The nanobody in this study covered an acidic patch on a DUF6516 family protein from Thermodesulfobacteriota. The patch took in a helix near the start of the target chain, the loop that follows it, and another helix near the chain's end. Binding was judged entirely from predicted structures, so both the contacts and the outcomes below are computed, never measured.

The target, possibly one domain of the protein: MLIEEYFRHIGQTIEESCSIINSQLVNDKRSLYIGFIEGKLIFLNGSSLRFMEFVNLKAETKRYKYSYHYQDSDDKLVFRYDMAPHHQEVRTFPHHKHTATGDIIESTAPSLAEVLEEIEDFSE

The starting nanobody: EVQLVESGGGLVQAGESLRLSCAASGSIAMFGSIGWYRQPPGKQREGVAAINSRDRTSYAESVKGRFAISKANAKNTVYLQMNSLRPEDTAVYYCKVGIYFNSYWGQGTQVTVSS

Modelled complex:
């Protein structure tokens, strides 16, 4: 997969969702397989997701950096996935998830589609 | 290609109810996401309600508690029940479906709520 195809796939995943009412995306192609994308998504219920990914689609670990930061309509954290140097105690270091209570738990690197699915499950 | 046909719009008084229908040419059980949008006069199209393949629903704050989205897979139809209608609900209402990296829109049905 080329990086431009990856960016298009992210945009199409967002377009397919009927719960996203606004999106702002910025991407930067660094090479055929390397690039950066960030975005802000607004949902029907007023919640928001801010995300970024720095990826190499030819590497074994494809994402060098990512964050997904989901807030409710009152701008309170619901969850966050990221890579950070400060939580070496979790088995999946540097990958981890922040919960609404401030807990740090084990997590694999999620895709945007998986994050959107989790967000939709909170909307129940 | 998916074809969508909305119906059930009309002229109603404030406080009344309407039920919109969206008939789909394909099986709605295969759609990843289904939603209702509206375009008020002179304004941009805005989201109203959505339902996904796991039957999880979401609503715009302005309609929450008054509107309900549902689907009937056996009839290949998505519904929007609109209760306690207000003049600001006046708009053309569109259904939208998302499937396999694409989205499809219906033609729209007019809802007019008089005070």
């Amino acid at each position: 997969m080329l990086i431009e195809e990856y960016f298009r796939h992210i945009g199409q995943t967002i377009e397919e969702s009927c719960s996203i009412i606004n999106s702002q995306l910025v991407n930067d192609k660094r090479s055929l397989y390397i690039g950066f994308i960030e975005g802000k998504l607004i949902f029907l219920n007023g919640s928001s997701l801010r995300f970024m990914e720095f990826v190499n689609l030819k590497a074994e670990t494809k994402r060098y950096k990512y964050s997904y930061h989901y807030q409710d309509s009152d701008d309170k954290l619901v969850f966050r996935y990221d890579m950070a140097p400060h939580h070496q105690e979790v088995r999946t270091f540097p990958h981890h998830k922040h919960t609404a209570t401030g807990d740090i738990i084990e997590s694999t690197a999620p895709s945007l589609a998986e994050v959107l699915e989790e967000i939709e499950d909170f909307s129940e | 290609e998916v074809q969508l046909v909305e119906s059930g719009g009309g002229l109603v008084q404030a406080g009344e109810s309407l039920r919109l229908s969206c008939a789909a040419s394909g099986s709605i059980a295969m759609f990843g996401s289904i939603g209702w949008y509206r375009q008020p006069p002179g304004k941009q199209r805005e989201g109203v309600a959505a339902i996904n393949s796991r039957d999880r629903t979401s609503y715009a704050e302005s309609v929450k508690g008054r509107f309900a989205i549902s689907k009937a897979n056996a009839k290949n139809t998505v519904y929007l029940q609109m209760n306690s209608l207000r003049p600001e609900d006046t708009a053309v209402y569109y259904c939208k479906v998302g499937i396999y990296f694409n989205s499809y829109w219906g033609q729209g049905t007019q809802v007019t709520v008089s005070s």

Residues are numbered sequentially along each chain, without an antibody numbering scheme. At the outset, the binder's CDR3 faced the target's Gln12, Glu15 and Glu16, while CDR2 reached Glu117, Glu120 and Asp121. Between them, the target's loop residue Cys18 met CDR1, CDR2, CDR3 and the framework. Each variant was built on, and compared with, the best design up to that point, called the working design.

## Variant 1: S33K and I99T

The binder's Ser33, in CDR1, rested against the target's Ser17 and Cys18 and hydrogen bonded to the Cys18 backbone. Ile99, in CDR3, only grazed Glu16. Together the swaps were predicted to weaken binding greatly, and the complex could no longer be modelled reliably. A long lysine may not fit where a small serine sat so close to the loop, though I99T could share the blame.

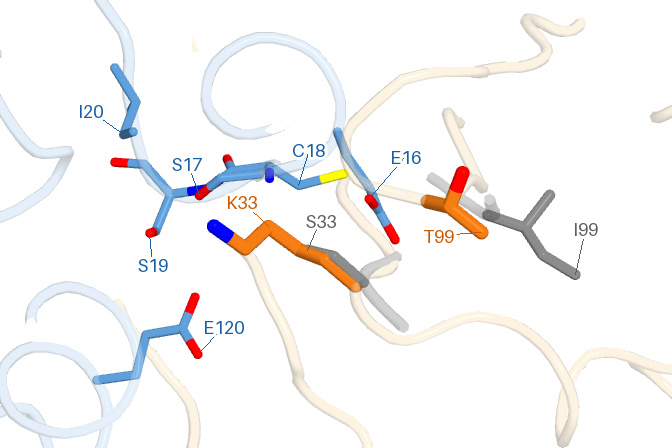
S33K and I99T laid onto the earlier pose near target Glu16 to Ile20 and Glu120, with old side chains gray, new ones orange and target residues blue. The close-ups each come from a single predicted structure, whose polar contacts are dashed; the text goes by what most predictions agree on, which may be fewer bonds.

## Variant 2: G32A and S58A

Gly32 in the binder's CDR1 had no lasting target contact, and Ser58 in CDR2 just brushed the target's Leu44 and Ser123. The modelled interaction got much weaker, with no trustworthy placement of the nanobody. Such faint contacts do not explain the loss. One possibility is that CDR1 needed a backbone shape that glycine adopts more easily than alanine.

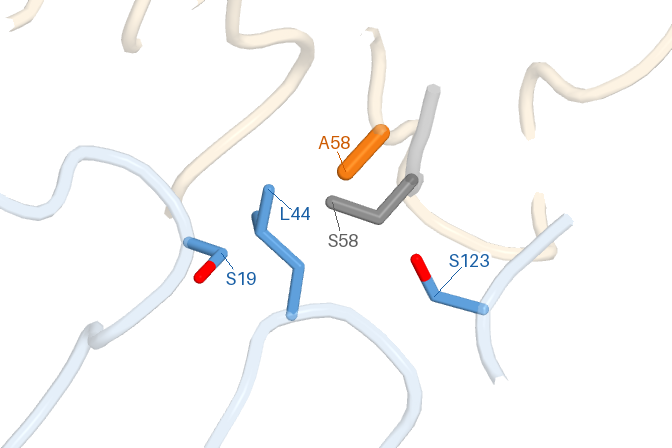
S58A beside target Ser19, Leu44 and Ser123.

## Variant 3: F101V and S103D

In the binder's CDR3, Phe101 leaned on the target's Gln12 and Ser103 hydrogen bonded to Glu15. Predicted binding fell sharply, and the binding position became uncertain. Aspartate would have brought a negative charge next to Glu15 and Glu16, so repulsion is a plausible cause, although the valine was not tested separately.

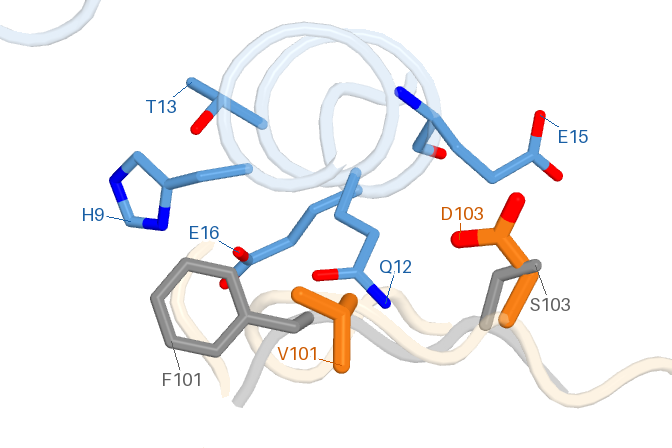
F101V and S103D laid onto the earlier pose near target Gln12, Glu15 and Glu16.

## Variant 4: K96V and S103N

Lys96, at the base of the binder's CDR3, lay against the target's Cys18, while Ser103 made its hydrogen bond to Glu15. This pair was also predicted to weaken binding severely, leaving no dependable model of the complex. Valine lacks both the reach and the positive charge of lysine, either of which could matter on an acidic surface. The asparagine may have contributed too.

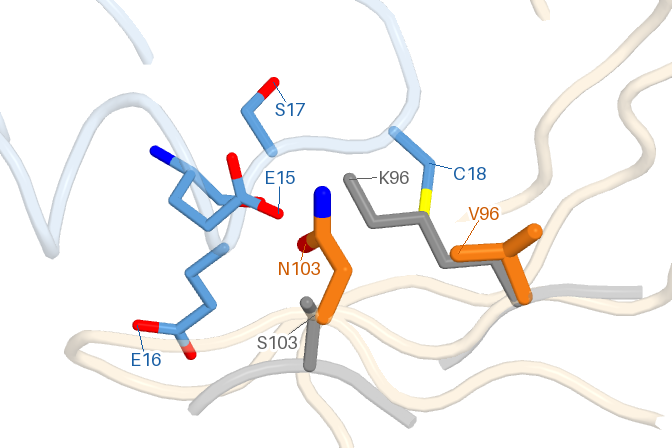
K96V and S103N laid onto the earlier pose beside target Glu15 to Cys18.

## Variant 5: F101Y and S103V

These swaps again replaced the binder's Phe101, which touched the target's Gln12, and Ser103, the hydrogen bond partner of Glu15. The modelled interaction got stronger, and the variant became the working design.

Tyr101 kept the Gln12 contact and added a hydrogen bond from its backbone to Glu16. Val103 gave up serine's hydrogen bond and nestled against Glu15 and Glu16. Glutamate has a short hydrocarbon stem that a nonpolar neighbour can cover, so CDR3 may have sat more snugly on the helix. Neither swap can be credited alone.

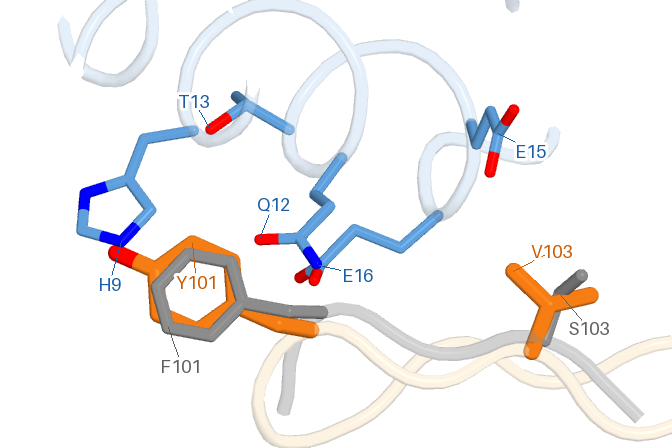
F101Y and S103V beside target Gln12, Glu15 and Glu16.

## Variant 6: Y100H and V103K

The binder's Tyr100 skimmed the target's Glu16, and Val103 sat against Glu15 and Glu16. Predicted binding was essentially unchanged, so neither swap was kept. His100 stayed marginal and Lys103 formed a salt bridge with Glu15, but the binder's Lys96 lost a hydrogen bond to the Glu15 backbone. The new charge pair may simply have offset the contacts given up.

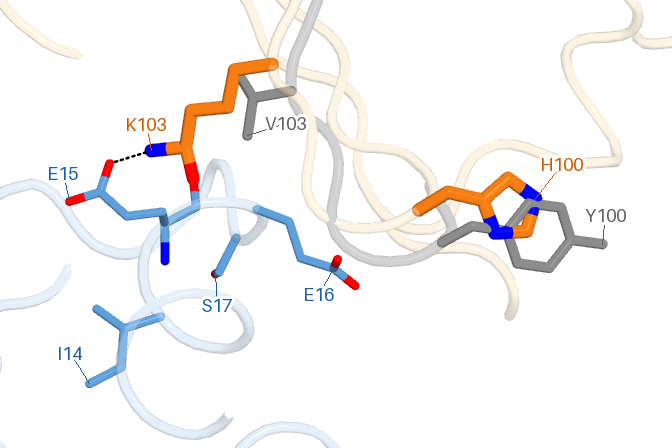
Y100H and V103K beside target Ile14 to Ser17.

## Variant 7: R54S and Y59I

In the binder's CDR2, Arg54 formed a salt bridge with the target's Asp121, and Tyr59 lightly touched Leu44 and Asn45. The swaps were predicted to weaken binding. Ser54 hardly reached Asp121, Ile59 remained peripheral, and the binder's Ser33 lost contact with the target's Ser17. The missing salt bridge is a tempting explanation, but the second swap and the shift at CDR1 leave the cause open.

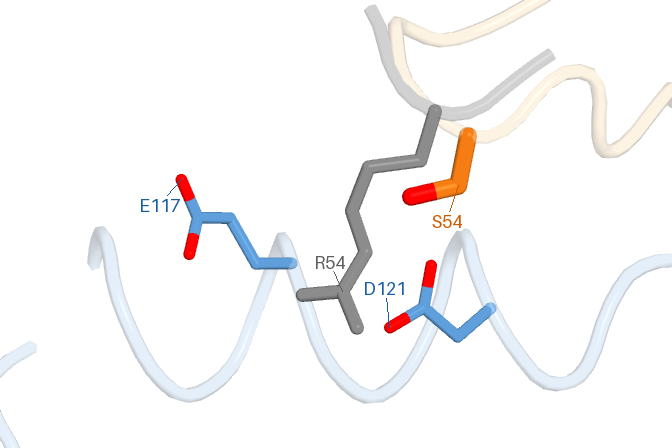
R54S beside target Glu117 and Asp121.

## Variant 8: I34M

Ile34, in the binder's CDR1, had only a glancing contact with the target's Cys18. With methionine there, the modelled interaction held steady, and the working design stayed as it was. Met34 was equally marginal, and a new hydrogen bond from the binder's Tyr100 backbone to Glu16 brought no clear benefit. Position 34 probably serves the nanobody's own core more than the interface.

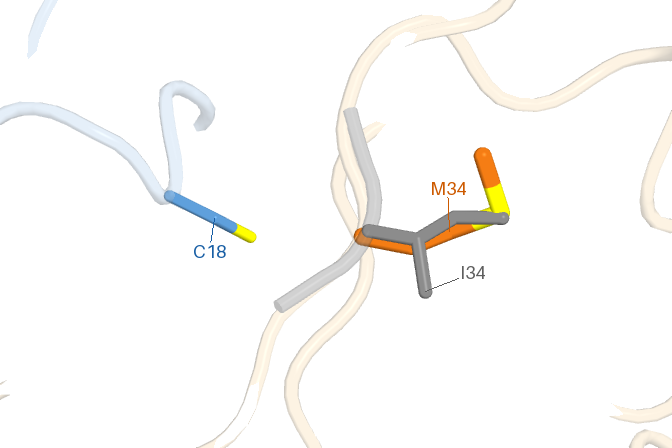
I34M near target Cys18.

## Variant 9: S58Y and Y101P

The binder's Ser58 sat at the fringe of the target's Ser19, Leu44 and Ser123. Tyr101 touched Gln12 and hydrogen bonded to Glu16 through its backbone. The result was a far weaker modelled interaction and no settled binding position. Proline has no backbone NH and restricts loop shape, which could have disrupted the Glu16 bond. Tyrosine may also have been too bulky at 58.

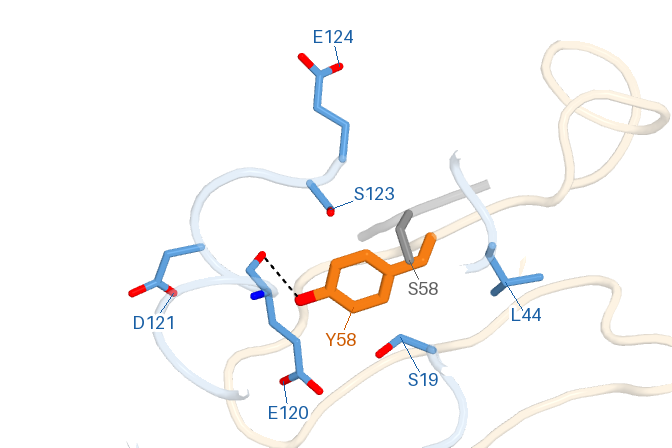
S58Y beside target Ser19, Leu44, Glu120 and Ser123.

## Variant 10: R54Q and K96H

The binder's Arg54 paired with the target's Asp121, while Lys96 lay against Cys18 and hydrogen bonded to the backbone of Glu15 and Ser17. Replacing both was predicted to weaken binding drastically, and the model could not place the nanobody with confidence. The variant shed positive charge against an acidic target. It was also the second steep loss involving Lys96, which points to that residue without isolating it.

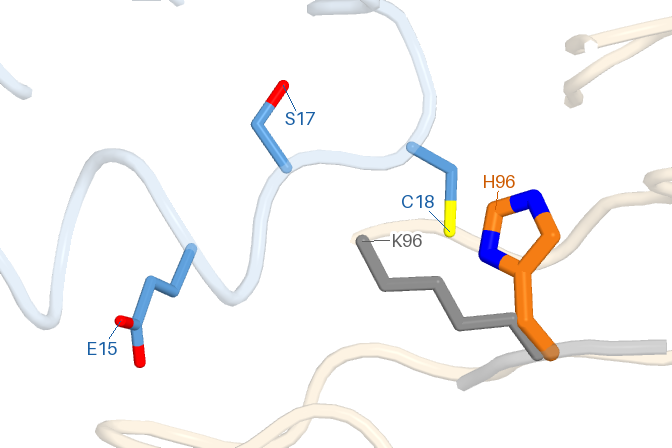
K96H laid onto the earlier pose beside target Glu15, Ser17 and Cys18.

## Variant 11: S58M

This time the binder's Ser58, barely within reach of the target's Ser19, Leu44 and Ser123, was changed alone. The swap was predicted to strengthen binding and joined the working design.

Met58 made close contact with Ser19, Phe43, Leu44, Asn45 and Ser123. Its long, flexible, nonpolar side chain apparently filled a partly hydrophobic hollow that serine had left open. With no other swap involved, the gain belongs to this one.

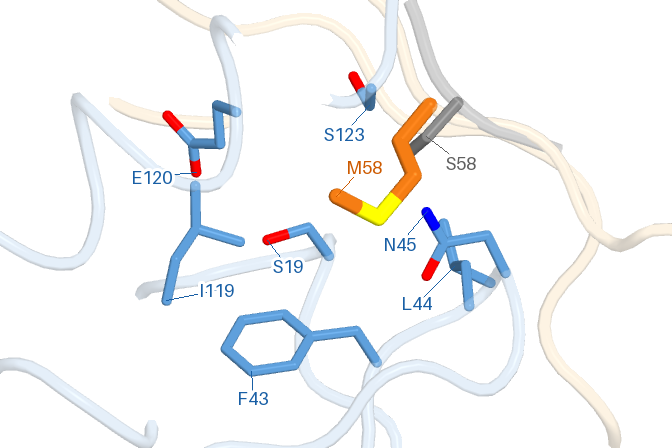
S58M among target Ser19, Phe43, Leu44, Asn45 and Ser123.

## Variant 12: M58H and G98M

The binder's Met58 occupied the hollow by the target's Phe43 and Leu44, and Gly98 in CDR3 only brushed Glu16. The modelled interaction became much weaker, and no reliable complex emerged. Histidine's rigid, polar ring is probably a poor stand-in for methionine, but a large side chain in place of glycine could also have distorted CDR3.

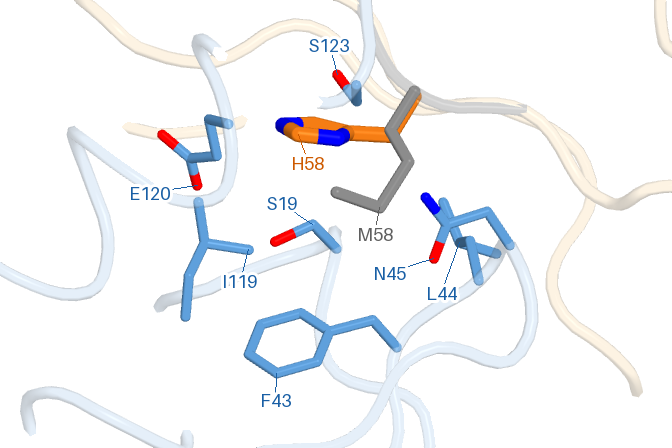
M58H laid onto the earlier pose among target Ser19, Phe43, Leu44, Asn45 and Ser123.

## Variant 13: T57N

Thr57, in the binder's CDR2, hydrogen bonded through its backbone to the target's Ser123. Asparagine made no real difference to predicted binding and was not adopted. Asn57 lost that bond and only skirted Glu120, Ser123 and Glu124, while the binder's Val103 regained contact with Glu16. Either the bond mattered little or the changes cancelled.

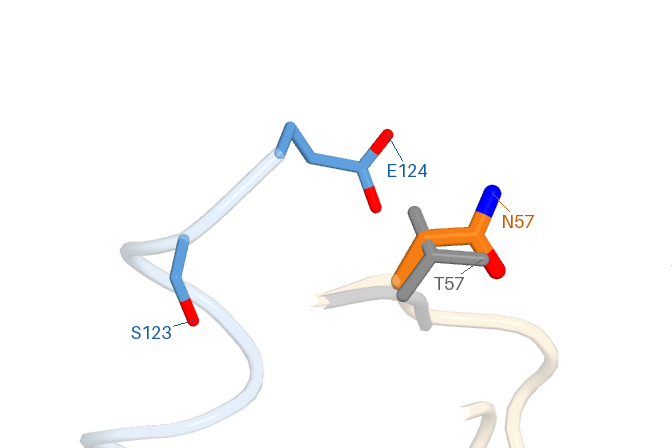
T57N beside target Ser123 and Glu124.

## Variant 14: T57Y and N102Y

Tyrosines replaced the binder's Thr57, with its backbone bond to the target's Ser123, and Asn102, which grazed Glu16. The modelled interaction got weaker. Tyr57 lost the bond and made only slight contact with Glu120, Ser123 and Glu124, and Tyr102 stayed marginal. Asn57 had lost the same bond without penalty, so added bulk at either site seems a likelier cause.

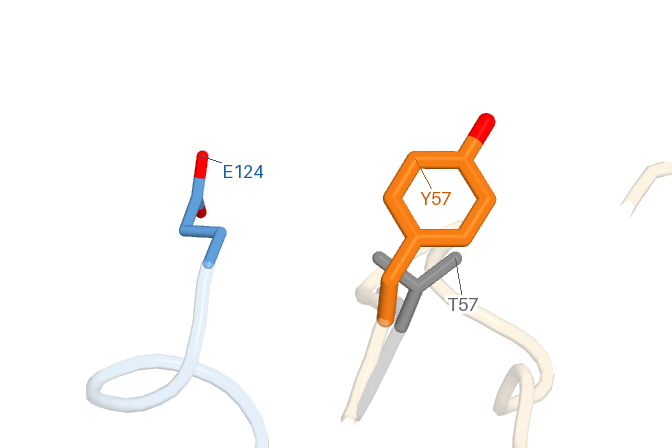
T57Y near target Glu124.

## Variant 15: V97Y

Val97, in the binder's CDR3, had no consistent contact with the target. Predicted binding stayed level with tyrosine in its place, and valine was retained. Tyr97 did not engage the target either. The binder's Lys96 picked up a hydrogen bond to the Ser17 backbone and Val103 touched Glu16, but these adjustments evidently counted for little.

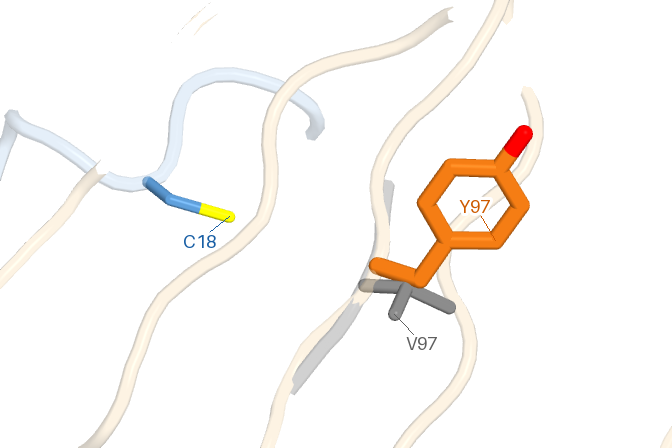
V97Y near target Cys18.

## Variant 16: I34V and Y100I

The binder's Ile34 and Tyr100 made only faint contact with the target's Cys18 and Glu16, respectively. The modelled interaction was about as strong as before, and the swaps were dropped. Val34 and Ile100 kept the same faint contacts, suggesting that neither side chain carried much of the interface.

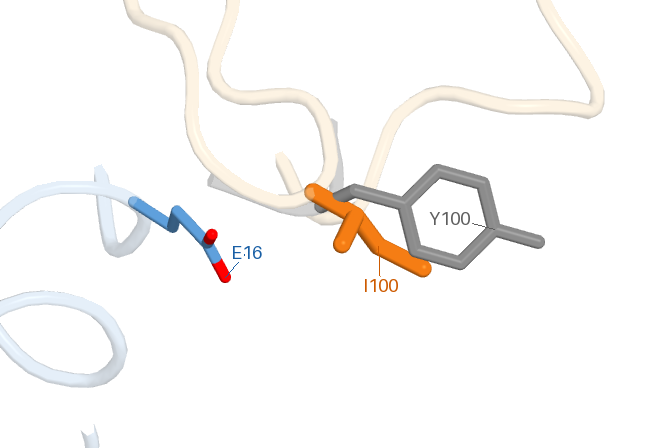
Y100I beside target Glu16.

## Variant 17: M58F

Phenylalanine replaced the binder's Met58, which touched the target's Ser19, Phe43, Leu44, Asn45 and Ser123. This single swap was predicted to weaken binding greatly.

Phe58 still met Ser19, Leu44 and Ser123, and it added Glu120, but it lost Phe43 and Asn45. The binder's Ala50 also lost contact with Ser19. Being hydrophobic was not enough: a rigid ring probably could not follow the hollow as methionine did. That fits the earlier losses in variants carrying tyrosine or histidine here.

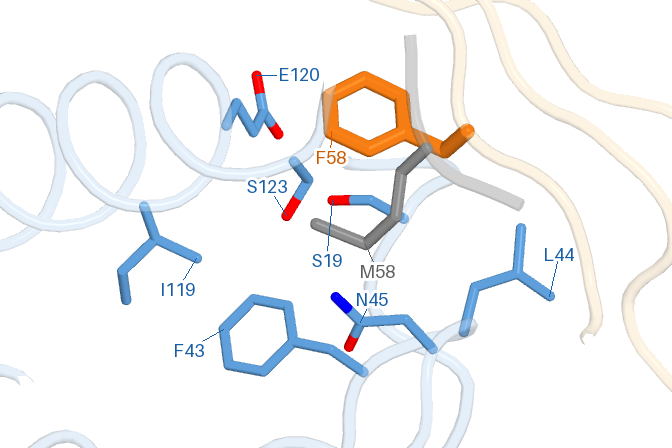
M58F among target Ser19, Phe43, Leu44, Asn45, Glu120 and Ser123.

## Variant 18: I34L and N52S

The binder's Ile34 just reached the target's Cys18, while Asn52 in CDR2 lay against Glu120 and hydrogen bonded to it. The modelled interaction strengthened, and both swaps entered the working design.

Leu34 remained marginal, and Ser52 preserved both kinds of contact with Glu120. The visible gains came from binder neighbours: Arg54 formed a salt bridge with Glu120, and Arg56 settled against it. The smaller serine may have made room for them, although a contribution from leucine cannot be excluded.

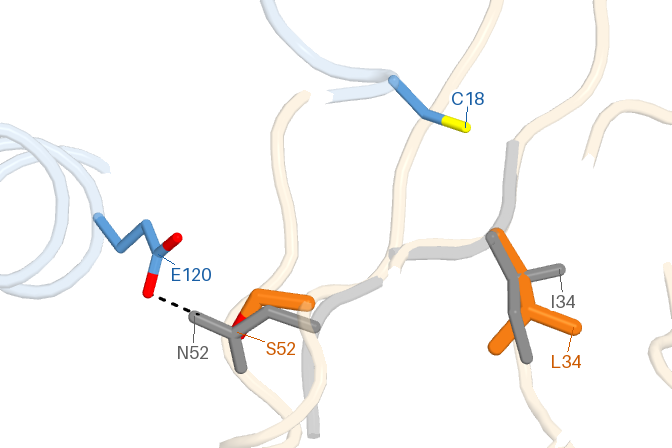
I34L and N52S with target Cys18 and Glu120.

## Variant 19: R54G and Y101G

The binder's Arg54 lay along the target's Glu117, hydrogen bonded to its backbone, and formed salt bridges with Glu120 and Asp121. Tyr101 touched Gln12 and made its backbone bond to Glu16. Removing both side chains left predicted binding about the same, and the glycines were not kept.

Gly54 had no stable target contact, but the binder's Arg56 moved against Asp121, perhaps compensating. Gly101 lost Gln12 yet kept the Glu16 bond. Neither side chain was indispensable here, which cautions against blaming the earlier losses on their removal alone.

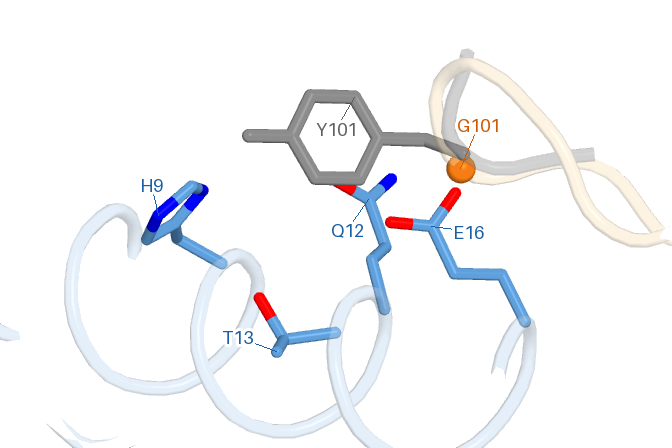
Y101G beside target His9, Gln12, Thr13 and Glu16.

## The final design

Variant 18 was the best overall, carrying I34L, N52S, S58M, F101Y and S103V. Its interface was modelled with confidence, and it was predicted to bind far more strongly than the starting nanobody.

Its sequence: EVQLVESGGGLVQAGESLRLSCAASGSIAMFGSLGWYRQPPGKQREGVAAISSRDRTMYAESVKGRFAISKANAKNTVYLQMNSLRPEDTAVYYCKVGIYYNVYWGQGTQVTVSS

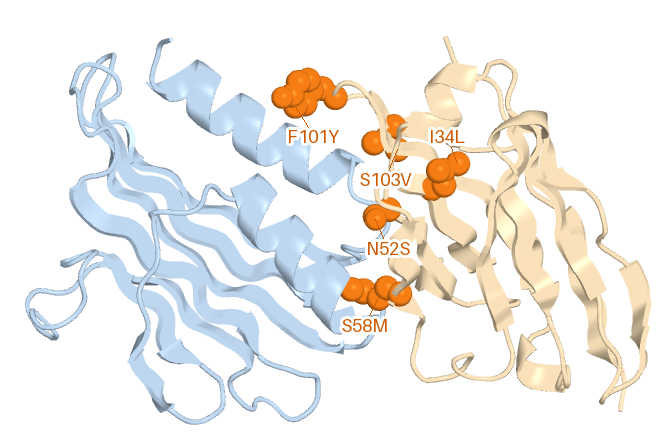
The whole final complex, with the target pale blue, the binder pale orange and side chains that differ from the start as orange spheres.

## What this target wants

The predictions favor a flexible, nonpolar side chain at binder position 58, reaching toward the target's Phe43 and Leu44. Methionine gave the only gain traced to a single swap, and every variant with a ring there fared much worse.

Around the target's Cys18, they favor keeping the binder's small Ser33 and long, positive Lys96, although both were only changed in pairs. The binder's Tyr37 and Ala50 also held this loop but were never varied. Against the target's Glu120 and Asp121, the preferred arrangement was a small hydrogen bonding residue at binder position 52 with arginines nearby, of which Arg54 could be spared in one setting.

Along the target's Glu15 and Glu16, the models favor a CDR3 able to hydrogen bond through its backbone at 101, with valine at 103 or, about equally, lysine. Binder positions 97 and 100 tolerated the side chains tried. On the evidence of paired swaps, the things to avoid are a negative charge at 103, proline at 101, replacing the glycines at 32 and 98, and bulky rings at 57 and 102.